Q: A methionine sits among arginines on one helix of our target, an amino-acid N-acetyltransferase from Cupriavidus. How should a minibinder meet that surface?

Target: MTRDLRIRAAAPGERPAIATVLEQCGLVAEEVQLREERFHVALLDNRIVGCGAAERHGDCAVVCSVAVLPEYRDRGIGSHLISAVLMRARADGCRTAVLLTSRCPSYFARYGFSLIPASELPPELRDSLALRQHAEGSGVCMRCELK

Starting binder: DDDLPEAVLDAFESMLFINGGASDDTIDRFERLIDDDDVDEDDVIDFLSDIFGDNYDPEDAEIYIKEFLRFFRRFRDSPDFRRRLRRRLRRLRR

This is the structural model for those sequences.
Amino acid sequence: MTRDLRIRAAAPGERPAIATVLEQCGLVAEEVQLREERFHVALLDNRIVGCGAAERHGDCAVVCSVAVLPEYRDRGIGSHLISAVLMRARADGCRTAVLLTSRCPSYFARYGFSLIPASELPPELRDSLALRQHAEGSGVCMRCELK
Amino acid sequence: DDDLPEAVLDAFESMLFINGGASDDTIDRFERLIDDDDVDEDDVIDFLSDIFGDNYDPEDAEIYIKEFLRFFRRFRDSPDFRRRLRRRLRRLRR
């Protein structure tokens, strides 16, 4: 971890840099065009090296698009992004957060996420682009209480 | 509910000490704040403002300070809250 790491909400005009991070991490960058203001970014030496987002649906936040450039991994940057996204969701009044992941579920357990069946997802999340993009995948659903 | 989830404590630890540690003076200052039954909330706000000002934009920091105070007020009398927070502070010493 360096002293120059900064976490903040994405500023206007940062969509291309966020898309670059997502694409370099093998993720679909099209979500950025619809939800730029829902992103947080991690900056190191004034360069965006990571991002994370949440879609709000009522009192539920769908955490998505969490990515850190490969050369900056294992420095805790992803953890700081997830924490910032979840804290903003708490401040906005969300009571739960959900995500889909094909990666190790134990990574998310430290943030209070636990496995749930997809049938337990609230029906209002049917409009979530993040969840629809992963509905056909092999990922698992996880939920975190934010209260 | 008297139990503060570990995930909330992880979030506060992550955000308060974004660079992975703190000086002995900083940790000692925070310990005094959480151990004091009559703590002045302005002292907690001053501490949090000092910590967040270098790594977070003012708008985000204001949100995070407000959320910390909400949980602090709710759980400050919980021995479990103080024990778990103190344990995390000791891990952050350099």

A: The starting binder has no reliable pose. All structures and outcomes here are computed estimates, not measurements.

Q: Is changing binder Ala7 to His, Ala11 to Asp, Ile18 to Val and Arg94 to Gln a downgrade?

A: No, a predicted upgrade, and the variant is kept. On the binder's first helix, His7 rests against target Tyr111, Gly112 and Cys144 and hydrogen-bonds to the Glu145 backbone. Asp11 hydrogen-bonds to target Ser83 and forms a salt bridge with Arg90. Loop residue Val18 meets target Leu5 and His80, while Gln94 makes no lasting contact. No single substitution can take the credit.

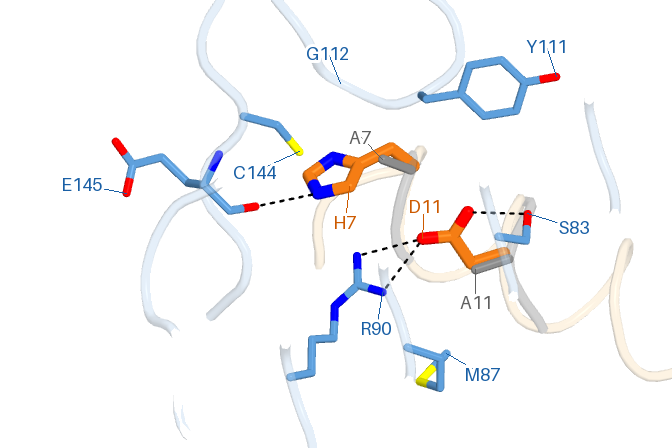
Ala7 to His and Ala11 to Asp near target Ser83, Arg90 and Tyr111, with old side chains gray, new ones orange and target residues blue. Only one of the repeated predictions is pictured each time, with dashes for its possible hydrogen bonds; the discussion ignores those that don't recur across predictions.

Q: Does Ile63 to Met, in the fourth helix, gain binding?

A: No, it loses predicted binding. Ile63 lies against target Arg88, and with methionine the pose becomes uncertain. A longer, more flexible chain may fit poorly here.

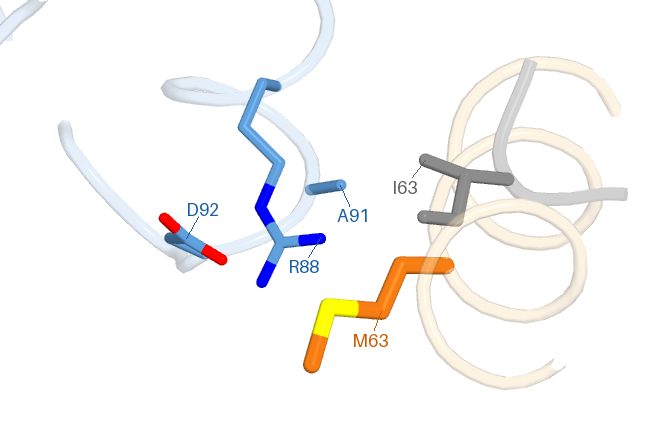
Ile63 to Met beside target Arg88 and Ala91.

Q: Is Arg76 to Gly harmful or helpful?

A: Very helpful, by prediction, and it carries forward. Neither loop residue holds a target contact, so the effect is presumably indirect, perhaps through backbone freedom. Binder Asp11, Val18 and Asn19 gain packing on target Met87, Ile7 and Arg6 respectively, while some other contacts lapse.

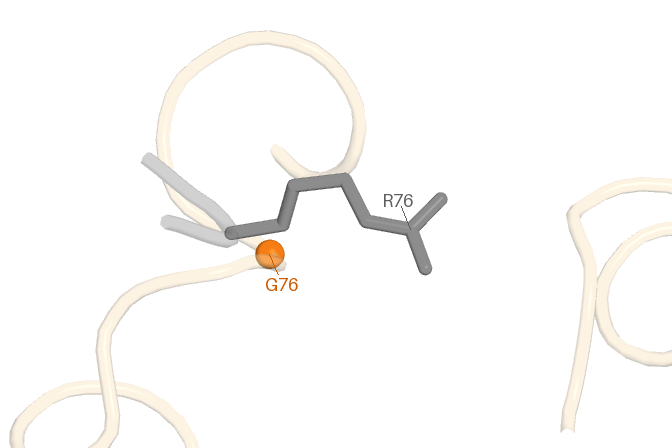
Arg76 to Gly, with no target residue close enough to draw.

Q: Would Val8 to Ala, in the first helix, help or hurt?

A: It is expected to hurt badly. Both only graze target Arg90, but binder Asp11 and Asn19 lose their packing on target Met87 and Arg6. Valine may help seat the helix.

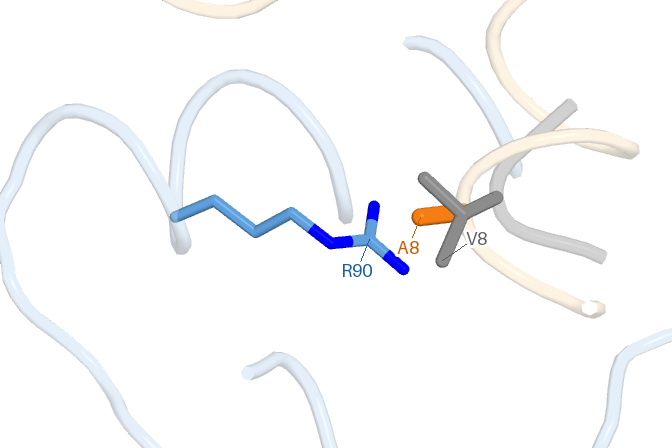
Val8 to Ala near target Arg90.

Q: Is Phe12 to Tyr a downgrade?

A: Yes, a large predicted one. Phe12, also in the first helix, presses against target Met87, and tyrosine leaves no dependable pose. Its hydroxyl may be unwelcome in nonpolar surroundings.

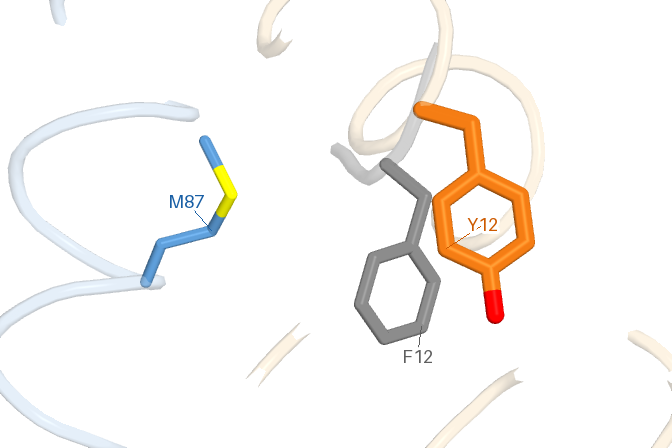
Phe12 to Tyr beside target Met87.

Q: Does Leu92 to Phe gain binding?

A: No, modelled binding falls sharply. Neither residue engages the target from the fifth helix, so the contacts do not explain it.

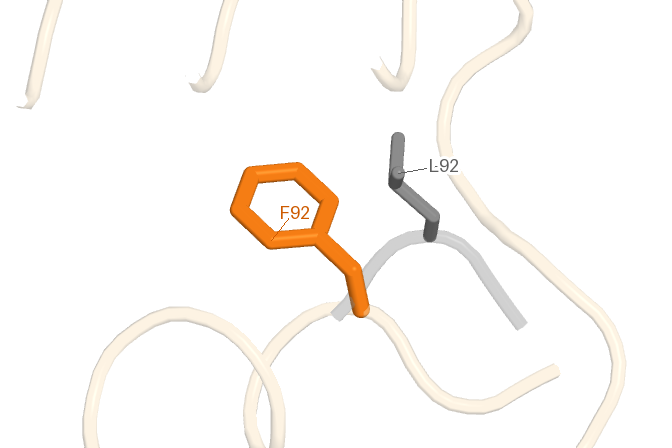
Leu92 to Phe, with no target residue within drawing range.

Q: Is His7 to Ser with Val18 to Ile harmful or helpful?

A: Very harmful, the prediction suggests. Serine only brushes the target's Tyr111 patch and loses the hydrogen bond to Glu145. Ile18 keeps valine's partners and adds a backbone hydrogen bond to target His80. Losing the histidine ring is a plausible cause, though it is not isolated.

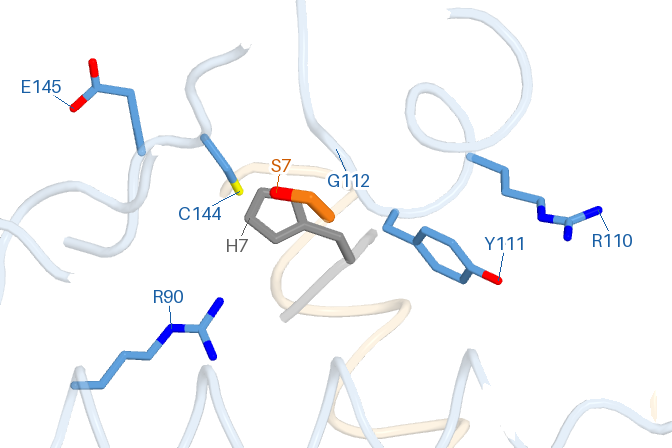
His7 to Ser near target Tyr111, Gly112, Cys144 and Glu145.

Q: Would Val18 to Ala help or hurt?

A: It is predicted to hurt greatly. Valine nestles against target Leu5, Ile7 and His80, whereas alanine gives no settled pose. A methyl group is probably too small for that patch.

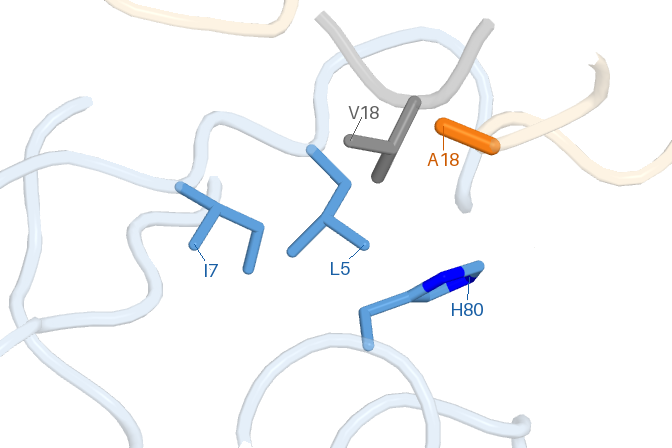
Val18 to Ala beside target Leu5, Ile7 and His80.

Q: Should Tyr56 to Met count as a downgrade?

A: Yes, a steep computed one, with no trustworthy pose. This loop tyrosine only skims target Ile7, so direct contact explains little.

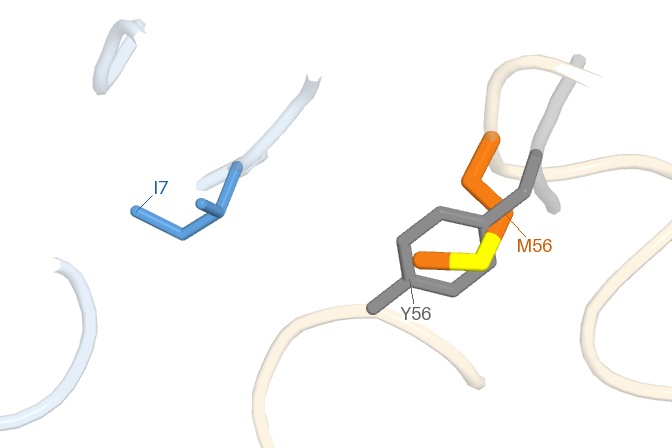
Tyr56 to Met near target Ile7.

Q: Is Asp60 to Glu a gain-of-binding variant?

A: No, it loses much predicted binding. Asp60, in the fourth helix, forms a salt bridge with target Arg88. Glutamate keeps the charge, yet the pose becomes uncertain, suggesting that reach matters too.

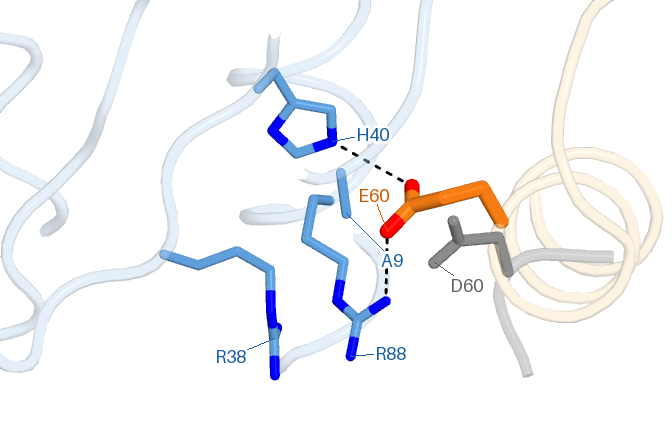
Asp60 to Glu near target Arg38, His40 and Arg88.

Q: Is Asn55 to Gln harmful or helpful?

A: Very harmful, as modelled. Asparagine grazes target Arg6 from a loop, and glutamine grazes Ile7 as well. Binder Tyr64 gains a hydrogen bond to target His40, but Asn19 loses its bond to target Ile7, and packing on target Met87 and Ala91 thins. The longer chain may shift the binder.

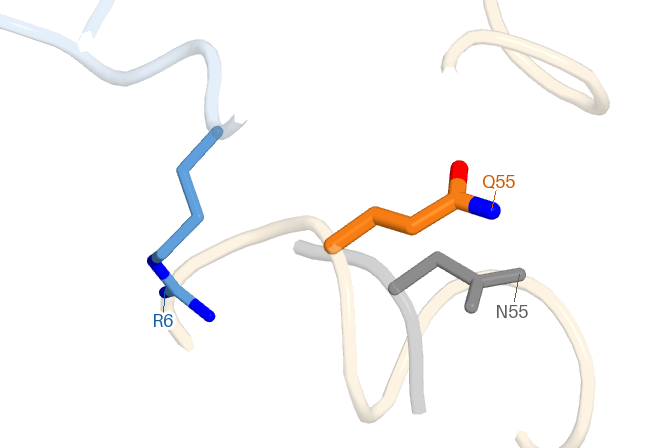
Asn55 to Gln near target Arg6, with the old binder laid onto the new pose.

Q: Would Ser14 to Ala with Met15 to Leu help or hurt?

A: The pair is expected to hurt severely, leaving no reliable pose. In the first helix, Ser14 hydrogen-bonds to target His80, and Met15 lies across target Ser83 and Ala84. The missing hydroxyl, leucine's branching or both could be responsible.

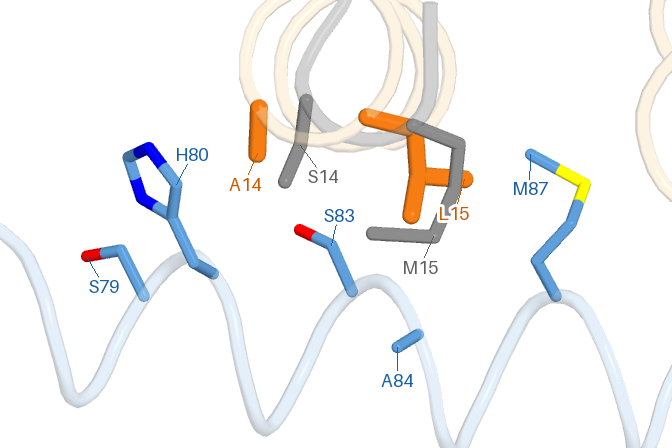
Ser14 to Ala and Met15 to Leu near target His80, Ser83 and Ala84.

Q: Is Glu59 to Trp a downgrade?

A: Yes, a large predicted one, and the pose becomes doubtful. Glu59, in the fourth helix, only just reaches target Arg88, but an acid probably suits that positive neighborhood better than a bulky ring.

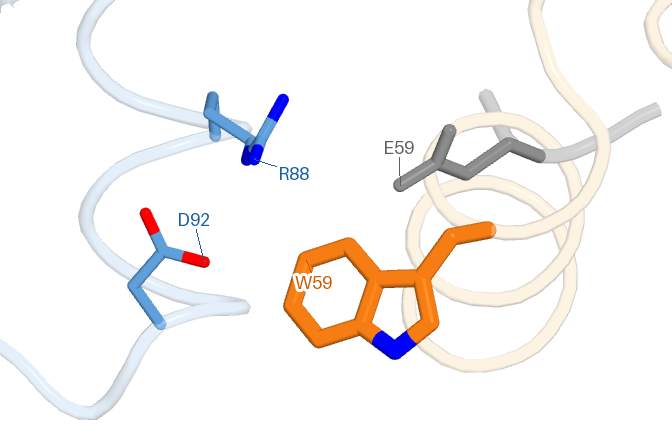
Glu59 to Trp near target Arg88 and Asp92.

Q: Does Phe17 to Glu, in the first helix, gain binding?

A: Yes, it gains predicted binding and becomes the best design so far. Phenylalanine has no lasting partner, while glutamate lies against target Thr2 and His80, polar neighbors that may suit it. Binder Asp60 gains a hydrogen bond to target His40, although Val18 leaves target Leu5.

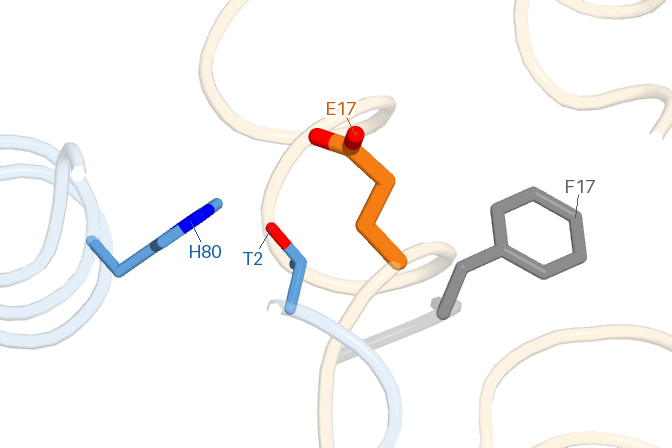
Phe17 to Glu beside target Thr2 and His80.

Q: Is Asp11 to Tyr harmful or helpful?

A: Very harmful, by prediction. Tyrosine covers target Ser83, Leu86, Met87 and Arg90, but gives up the Ser83 hydrogen bond and Arg90 salt bridge. Binder Met15 also loses its packing. Bulk seems a poor trade for those polar interactions.

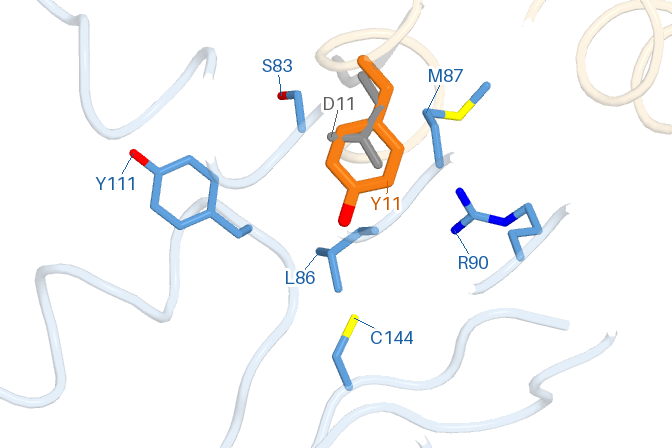
Asp11 to Tyr near target Ser83, Leu86, Met87 and Arg90.

Q: Would Val18 to Gln with Gly21 to Glu help or hurt?

A: They are predicted to hurt badly, with no settled pose. Valine's nonpolar contact with target Ile7 and His80 may be missed. Gly21 has no steady partner but could let the loop bend, so either substitution might be responsible.

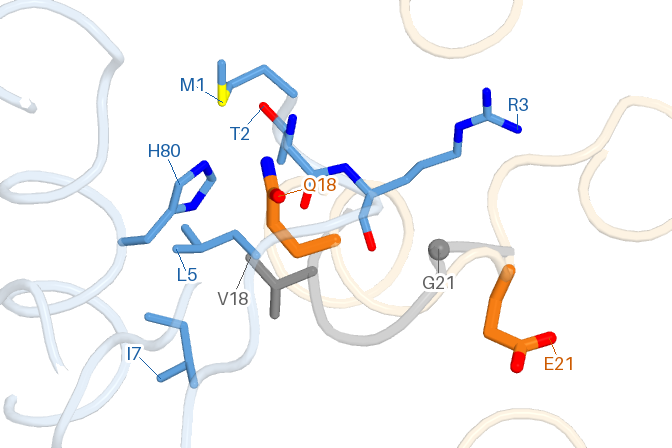
Val18 to Gln and Gly21 to Glu near target Ile7 and His80, with the variant laid onto the earlier pose.

Q: Is Ile63 to Val with Glu67 to Ile a downgrade?

A: No, a predicted upgrade, and both are kept. Val63 retains target Met87, Arg88 and Ala91. Ile67, a helical turn away, still meets target Met87, Arg90 and Ala91, but lacks glutamate's hydrogen bond to the Ala91 backbone, which binder Lys66 now engages. Branched nonpolar chains may suit this patch, though their separate effects are unknown.

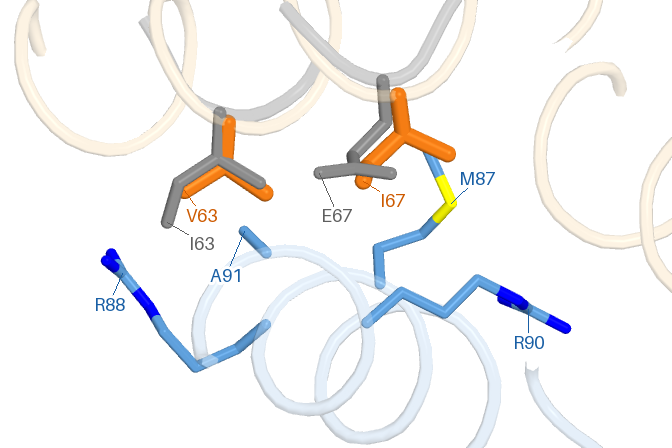
Ile63 to Val and Glu67 to Ile against target Met87, Arg88, Arg90 and Ala91.

Q: Does Asn19 to Leu with Val63 to Tyr gain binding?

A: No, computed binding drops steeply, and no dependable pose remains. Loop residue Asn19 hydrogen-bonds to the backbone of target Leu5 and Ile7, and leucine's side chain cannot form such bonds. Tyrosine may crowd valine's place beside target Met87. Either could explain the loss.

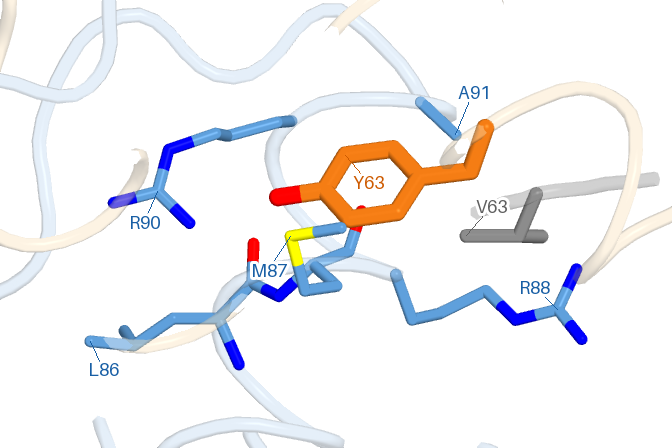
Val63 to Tyr near target Met87, Arg88 and Ala91, with the variant laid onto the earlier pose.

Q: Which design is best overall?

A: The one carrying His7, Asp11, Glu17, Val18, Val63, Ile67, Gly76 and Gln94. Its predicted binding is far better than the start's, with a confidently modelled interface.

Final binder: DDDLPEHVLDDFESMLEVNGGASDDTIDRFERLIDDDDVDEDDVIDFLSDIFGDNYDPEDAEVYIKIFLRFFRRFGDSPDFRRRLRRRLRRLRQ

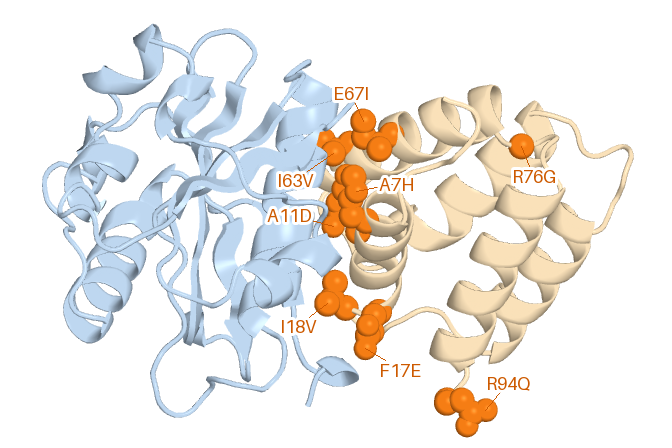
The whole final complex, with the target pale blue, the binder pale orange and side chains that differ from the start as orange spheres.

Q: What does this target want from a binder?

A: The predictions favor nonpolar packing around target Met87, bordered by well-placed acids. Binder Val63, Tyr64 and Ile67 cover that methionine, with Met15 nearby on target Ser83 and Ala84. Short acids at binder positions 11 and 60 pair with target Arg90 and Arg88, and Glu59 bridges target Arg38 and Arg88.

At the edges, they favor binder His7 against target Tyr111, Ser14 and Glu17 beside target His80, Val18 on target Ile7, and Asn19 hydrogen-bonding along the target's backbone. Away from the interface, they favor glycine at binder position 76.

They disfavor tyrosine at binder positions 11 and 12, tryptophan at 59, alanine at 8 and 18, and methionine at 56 and 63. Even one extra methylene at 55 or 60 is predicted to be costly, so side-chain length deserves as much care as charge.